The target was a bacterial DUF2185 domain-containing protein. Its binding site spread across several strands rich in aromatic side chains and the loops beside them, with a cluster of acidic residues.

Target sequence: MLRRVTKLNSERRKDDSWPFRDPPEVAVFISKKILSGEEWIYCVTHDADDGAWQFHPASGFISEDDVSIVSLRTVYQLDPSIESLVDLPLGHMAWRETQRNSWEIQKNET

The binder was a 114-residue nanobody that started as: QVQLVESGGGLVQAEGSLRLSCLVSGDVSSVVLPGWYRQAPGKQREFVARITSYGRTKYADSVRGRFTISKDNSKKTLYLQMGSLQPEDTAVYYCRLLSYGDYWGQGTQVTVSS

Modelled complex:
Amino acid sequence: MLRRVTKLNSERRKDDSWPFRDPPEVAVFISKKILSGEEWIYCVTHDADDGAWQFHPASGFISEDDVSIVSLRTVYQLDPSIESLVDLPLGHMAWRETQRNSWEIQKNET
Amino acid sequence: QVQLVESGGGLVQAEGSLRLSCLVSGDVSSVVLPGWYRQAPGKQREFVARITSYGRTKYADSVRGRFTISKDNSKKTLYLQMGSLQPEDTAVYYCRLLSYGDYWGQGTQVTVSS
């Protein structure tokens, strides 16, 4: 008897594996430079006022012209590492020194 | 290297107005939550106002309706317009940039006399 028990279900769990409480279609704010690949997601805020998610580049002051609104799904497909932030509380932010670093979480005190 | 320089503080009579400025210079990361904080003598530093890079604002209840935060991205400057000032607004006011680092200015004194 030479059968191997294979974890076949990993492919099926891909179909069920939306990690956020927010629906995938929820609108979020992001930089066009991140969408184009010119910049990476440096910081994420989860706003206390209305639950909005915002995804910020490492660049300094940004203009209104750099803002885009996309689905949360779009951001997740672009950078799946944001999955580690599914439990980021309202009124908190996460930032990292590089795209490879772990997130550092802090309350934004507003 | 990032530097924050506050200006615009001073002595003003109650019901008066002041406009604070915070000039940001140097090689700064994304400025996520520019804001103003204040510390009165013997008190802990407290939140006053913040504005996100995308323009969303929040105010402490004690200043709502009297203070207005704004920014000018081209001048790399954060502003706090303070109106209807009262003696309890007397404090050192600090600008803060929360970005790749957590940066604070040296503070500017605001004194409101009755």
């Amino acid at each position: 008897m030479l059968r191997r028990v294979t974890k076949l279900n990993s492919e099926r769990r891909k179909d069920d594996s939306w990690p956020f409480r927010d629906p995938p279609e929820v609108a979020v704010f992001i930089s066009k430079k991140i969408l184009s690949g010119e910049e990476w997601i440096y910081c994420v805020t989860h706003d206390a006022d209305d639950g909005a998610w915002q995804f910020h580049p490492a660049s300094g002051f940004i203009s209104e012209d750099d803002v885009s609104i996309v689905s949360l799904r779009t951001v997740y497909q672009l950078d799946p590492s944001i999955e580690s932030l599914v439990d980021l509380p309202l009124g908190h932010m996460a930032w990292r020194e590089t795209q490879r670093n772990s997130w550092e979480i802090q309350k934004n005190e507003t | 290297q990032v530097q924050l320089v506050e200006s615009g503080g001073g002595l003003v009579q109650a019901e008066g107005s002041l406009r604070l400025s915070c000039l940001v210079s140097g090689d700064v990361s994304s400025v996520v939550l520019p804001g103003w904080y204040r510390q009165a003598p013997g008190k802990q530093r407290e939140f006053v106002a913040r504005i996100t890079s995308y323009g969303r604002t929040k105010y402490a209840d004690s200043v709502r309706g009297r203070f207005t935060i704004s920014k000018d991205n081209s001048k790399k400057t954060l502003y706090l317009q303070m109106g209807s000032l009262q003696p309890e607004d007397t404090a050192v006011y600090y600008c803060r940039l929360l970005s790749y680092g957590d940066y604070w200015g040296q503070g500017t004194q605001v004194t409101v006399s009755s």

Every structure and binding outcome here came from computation, and none was measured. Residues are numbered sequentially along each chain, not by an antibody scheme. Each candidate was compared with the parent sequence, meaning the best design up to that point.

The first candidate made the edit R50I in CDR2, where the binder's Arg50 had formed a salt bridge with target Asp49. For binding to the target, the edit was predicted to be detrimental. No reliable pose emerged, but a short, branched hydrocarbon was plausibly a poor replacement for a long polar side chain facing an acidic loop.

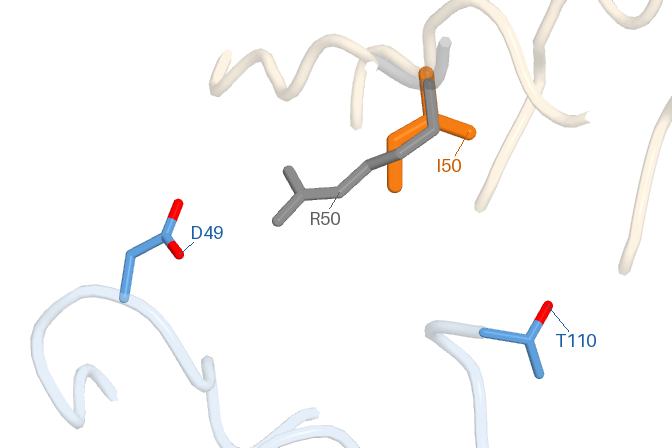
R50I beside target Asp49 and Thr110, with the old side chain in gray, the new one in orange and target residues in blue. Throughout, dashed lines are the polar contacts of just the one model drawn; the text goes by what most predictions agree on, which may be fewer bonds.

Next came S29V in CDR1 with T52S in CDR2. Ser29 had only grazed target Tyr42 and the loop from Ala58 to Gly60, while Thr52 had brushed target Gln54. Predicted affinity stayed about level, so the parent sequence was kept. Val29 settled against target Tyr42 and Ala58, Ser52 remained marginal, and the binder's Tyr100 lost target Glu97. These small changes may have offset each other.

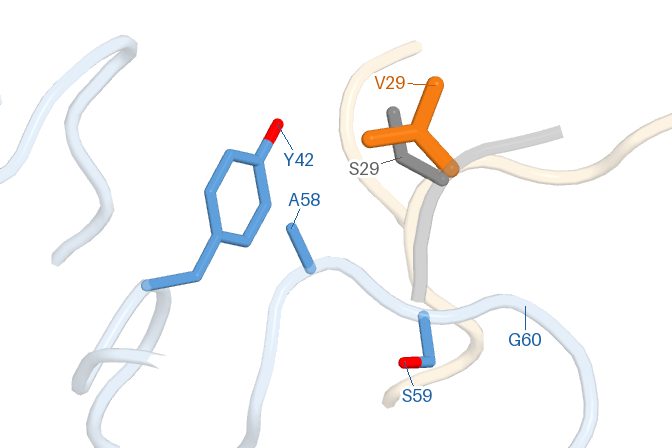
S29V with target Tyr42, Ala58, Ser59 and Gly60.

Y54Q and R56N both changed CDR2. Tyr54 had nestled among target Phe29, Ile30, Gln54, His56, Ile62 and Val67, hydrogen bonding to the backbone of Ser31 and Phe55. Arg56 had made salt bridges with target Asp47 and Asp50. With both edits applied, modelled binding went down, and the nanobody could not be placed with confidence. Losing the ring, the charge or both could have been responsible.

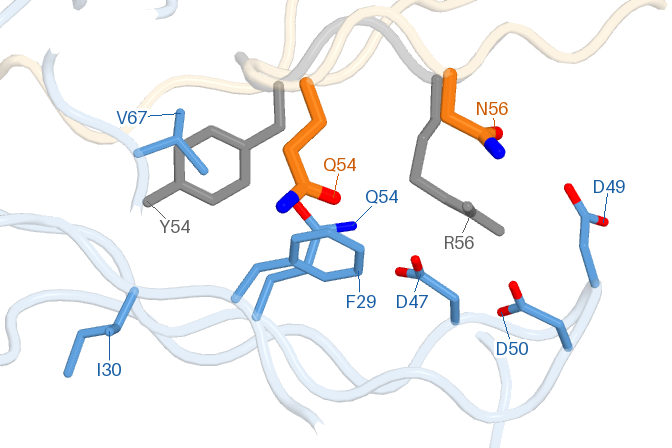
Y54Q and R56N laid onto the parent's pose, with target Phe29, Ile30, Asp47, Asp50 and Val67.

S99P altered a CDR3 serine that had lightly touched target Tyr42 and Trp95. The edit made the nanobody a better predicted binder and was carried forward. Pro99 packed against target Tyr42, Met93 and Trp95, suggesting that its nonpolar ring suited this hydrophobic patch, perhaps while stiffening the loop. In CDR1, Val32 gained target Tyr42 and Leu33 gained target Thr45 and Met93, although Ser30 let go of target Pro57 and Ala58.

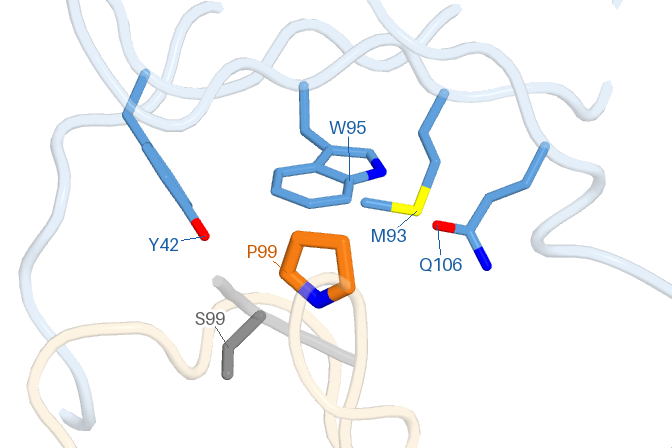
S99P with target Tyr42, Met93, Trp95 and Gln106.

Another candidate combined V32Y and R50N. Val32 had rested on target Tyr42, Cys43 and His56, and in this parent Arg50 paired with target Asp47 and Glu109. The combination was predicted to be strongly detrimental. With no trustworthy pose, the cause stayed uncertain: tyrosine may have crowded the valine's site, and asparagine may have fallen short of the acidic residues.

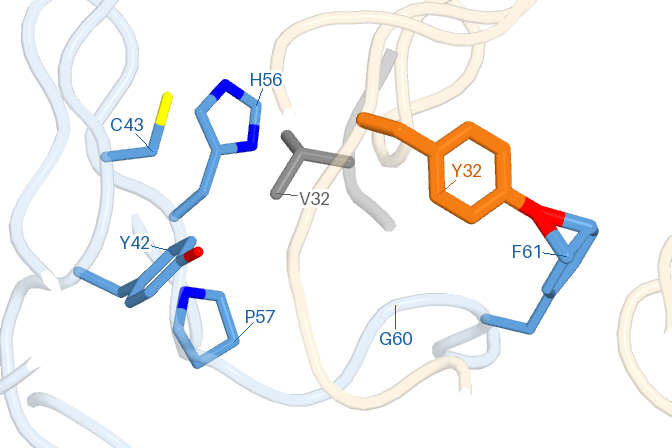
V32Y with target Tyr42, Cys43, His56 and Phe61.

Y54Q was then paired with R56T. Tyr54 still filled its pocket, and Arg56 lay against target Phe29 and Gln54 while bridging to Asp47 and Asp50. Computed affinity fell far below that of the parent sequence, and no dependable structure resulted. Threonine, like asparagine earlier, apparently could not rescue a CDR2 stripped of this ring and charge, though neither edit was tested alone.

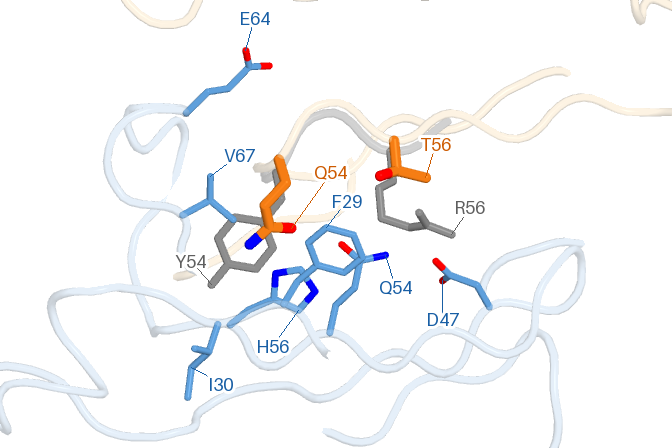
Y54Q and R56T laid onto the parent's pose, with target Phe29, Asp47, Gln54, His56 and Val67.

S29H and V32F put two rings into CDR1. Ser29 had shared a backbone hydrogen bond with target Ser59, and Val32 had contacted target Tyr42, Cys43 and His56. With these edits, expected binding went down. Phe32 kept the valine's partners and His29 leaned on target Ala58 in place of the backbone bond, while the binder's Thr52 lost its packing on target Gln54. The extra bulk may have nudged the loops out of a better fit.

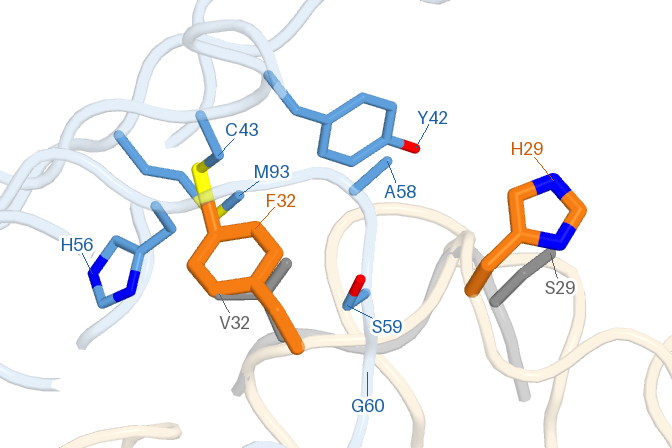
V32F and S29H with target Tyr42, Cys43, His56, Ala58 and Ser59.

S30P came with Y100W. Ser30 had made only glancing contact with target Tyr42, while Tyr100 in CDR3 had lain against target Trp95. The pair made the nanobody a poorer predicted binder. Pro30 packed against target Tyr42, but Trp100 found no lasting partner, and the binder's Ser29 lost its backbone bond to target Ser59. Either a constrained CDR1 or an oversized CDR3 side chain could explain the drop.

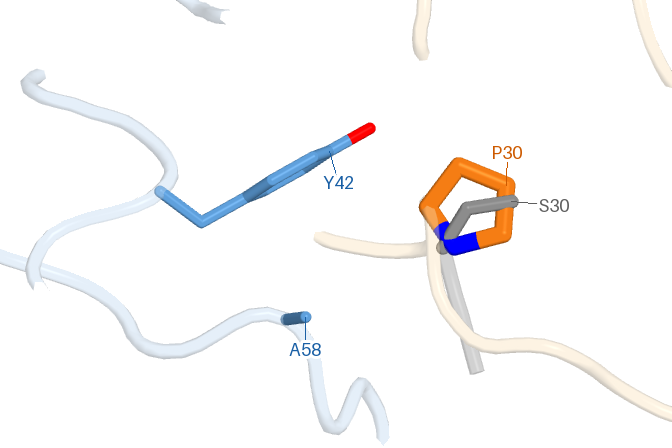
S30P with target Tyr42 and Ala58.

R50K and L98H changed the arginine that bridged to target Asp47 and Glu109 and the CDR3 leucine that touched target Met93 and Asn108. The edits were computed to be highly detrimental, leaving no credible pose to inspect. Histidine may have been too polar beside the methionine, or lysine may have missed arginine's broader hydrogen bonding. Keeping the positive charge did not protect this candidate.

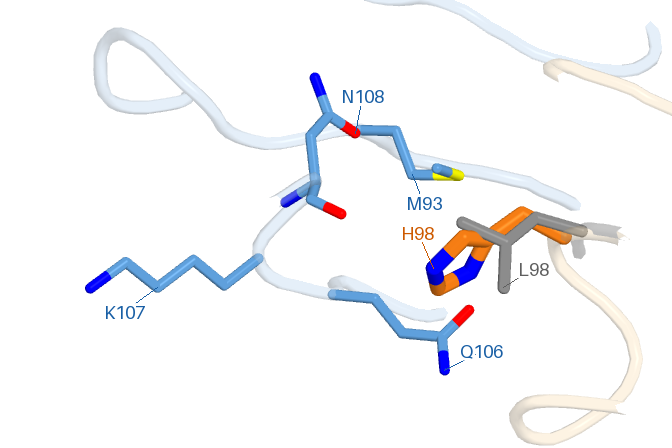
L98H with target Met93, Gln106, Lys107 and Asn108.

T52S returned alongside P99S. Thr52 had packed against and hydrogen bonded to target Gln54, and Pro99 had covered target Tyr42, Met93 and Trp95. Predicted affinity diminished. Ser52 kept its hydrogen bond, but Ser99 held only Trp95, and CDR1 lost packing on target Tyr42 and Thr45. Removing proline was the likelier cause, since introducing it alone had helped.

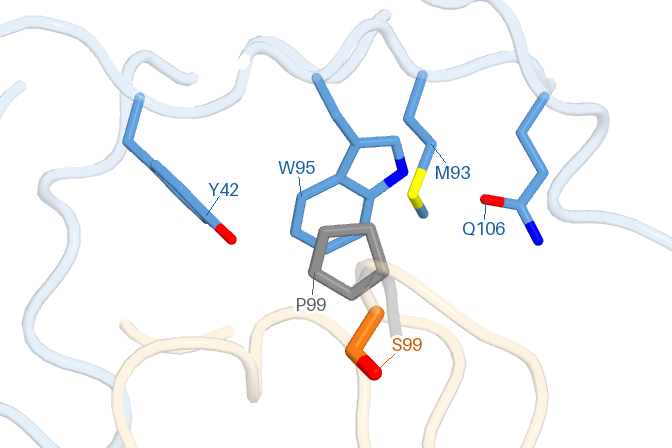
P99S with target Tyr42, Met93, Trp95 and Gln106.

S30G and T57I edited two lightly engaged positions. Ser30 had skimmed target Tyr42, and Thr57 in CDR2 had no consistent partner. Modelled binding went up, and both edits entered the parent sequence. The backbone of Gly30 hydrogen bonded to target Tyr42 and Ala58, while Ile57 just reached target Asp49. The binder's Val28 also gained target Phe61, although Ser29 lost its backbone bond. Glycine's flexibility may have let CDR1 settle closer, but its contribution was not isolated.

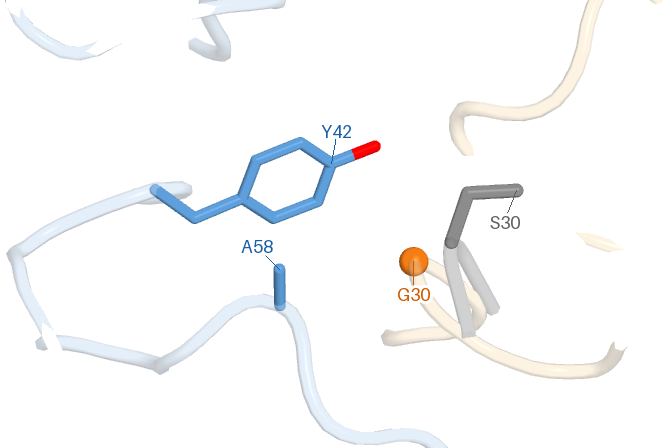
S30G with target Tyr42 and Ala58.

S53N and Y100P followed. Ser53 in CDR2 had touched target Ile62, and Tyr100 had no stable contact in this parent. Together the edits made a better predicted binder, and both were kept. Asn53 retained Ile62 and added a hydrogen bond to target His56, while Pro100 sat against target Trp95. The amide's longer reach and a second compact ring at the aromatic patch were both plausible contributors.

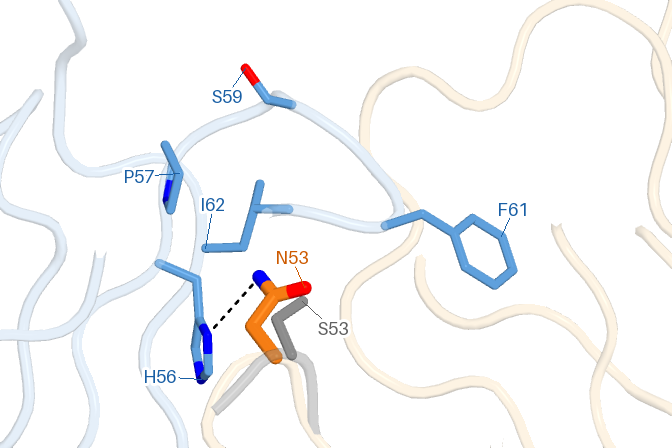
S53N with target His56, Pro57, Ser59, Phe61 and Ile62.

V28L was tried with R50Y. Val28 had lain on target Gly60 and Phe61, and Arg50 still paired with target Asp47 and Glu109. The predicted effect was neutral, and the parent sequence stayed. Leu28 added a backbone hydrogen bond to Gly60, Tyr50 packed against target Asn108 and Glu109, and the binder's framework Tyr37 met target Glu109 and Thr110. New contacts apparently compensated for the salt bridges, so a charge at position 50 did not seem essential.

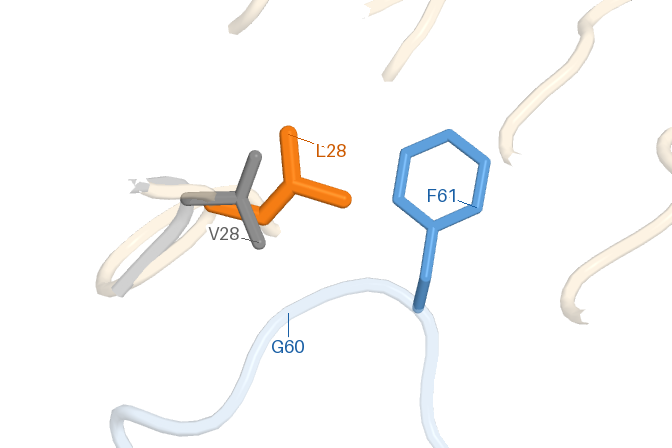
V28L with target Gly60 and Phe61.

V28I and L33I reshaped two hydrophobic CDR1 residues. Val28 had contacted target Gly60 and Phe61, and Leu33 had contacted target Thr45, Met93 and Asn108. Computed affinity improved, making this candidate the parent sequence. Ile28 kept Phe61, and Ile33 kept Met93 and Asn108. Neither found a new partner, so the contacts did not explain the gain.

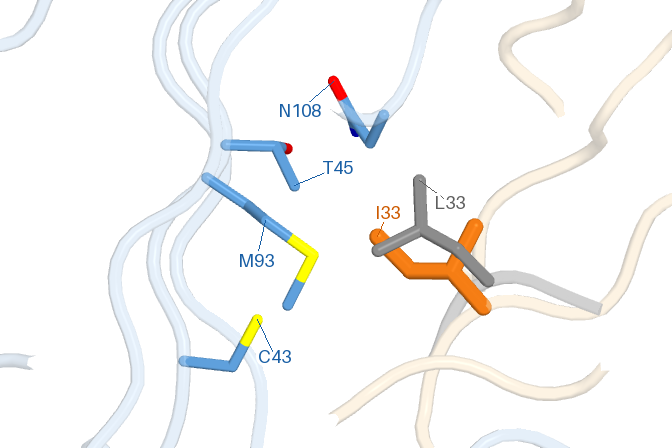
L33I with target Cys43, Thr45, Met93 and Asn108.

I33K and R56Q moved a positive charge from CDR2 to CDR1. Ile33 had rested on target Met93 and Asn108, and Arg56 had engaged target Phe29, Gln54, Asp47 and Asp50. Expected binding went down sharply. Lys33 formed a salt bridge with Asp47 but left Met93, while Gln56 kept Phe29 and Gln54 without pairing with either aspartate. CDR1 also lost contacts with target Tyr42. The new bridge probably could not repay the lost packing and charge pairs.

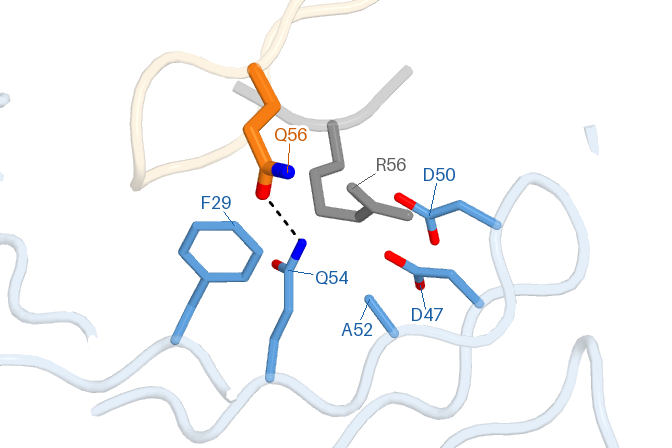
R56Q with target Phe29, Asp47, Asp50, Ala52 and Gln54.

Y54F and P99R changed the tyrosine that hydrogen bonded to the backbone of target Ser31 and Phe55, and the proline on target Tyr42, Met93 and Trp95. They made the nanobody a far poorer predicted binder. Phe54 filled the same pocket without those hydrogen bonds, and Arg99 hardly reached Tyr42 and Trp95. Backbone bonds from the binder's Gly30 to target Tyr42 and from Pro100 to target Gln106 also vanished. Both the missing hydroxyl and a flexible, charged chain at a hydrophobic patch may have hurt.

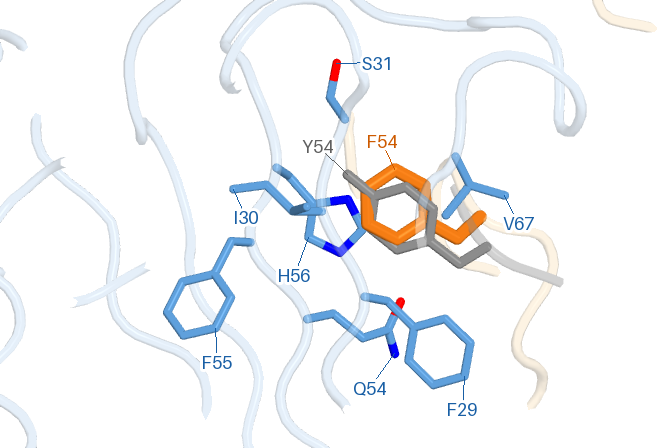
Y54F with target Phe29, Ser31, Phe55, His56 and Val67.

The best design overall carried V28I, S30G, L33I, S53N, T57I, S99P and Y100P. It was predicted to bind far better than the starting nanobody, with a confidently modelled interface.

Its sequence was: QVQLVESGGGLVQAEGSLRLSCLVSGDISGVVIPGWYRQAPGKQREFVARITNYGRIKYADSVRGRFTISKDNSKKTLYLQMGSLQPEDTAVYYCRLLPPGDYWGQGTQVTVSS

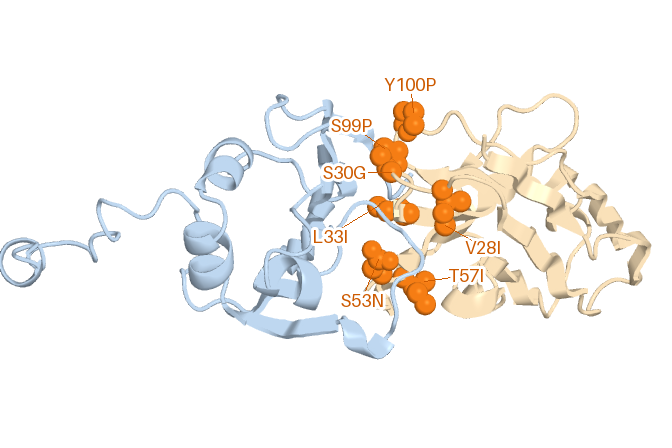
The final complex, with the target in pale blue, the binder in pale orange and side chains that differ from the start as orange spheres.

For this target, the predictions favored a CDR2 anchored by Tyr54, with its ring in the pocket around target Phe29, His56 and Val67 and its hydroxyl available to the backbone, and by Arg56, paired with target Asp47 and Asp50. Every candidate that replaced either fared worse, though always with a second edit present. Position 50 appeared to need a large side chain reaching target Asn108 and Glu109, with arginine retained and tyrosine tolerated in one pairing. Asn53 supplied a polar partner for target His56.

In CDR3, the predictions favored nonpolar Leu98, Pro99 and Pro100 over target Tyr42, Met93 and Trp95, with the clearest evidence for Pro99. In CDR1 they favored glycine at 30 and branched aliphatic residues at 28, 32 and 33, with Ile28 joining framework Val24, Lys71, Asn73 and Lys76 around target Phe61. Judging mostly from paired edits, they disfavored aromatic bulk at 32, charged or polar side chains at 33, 98 and 99, and shorter, neutral replacements for the arginines at 50 and 56.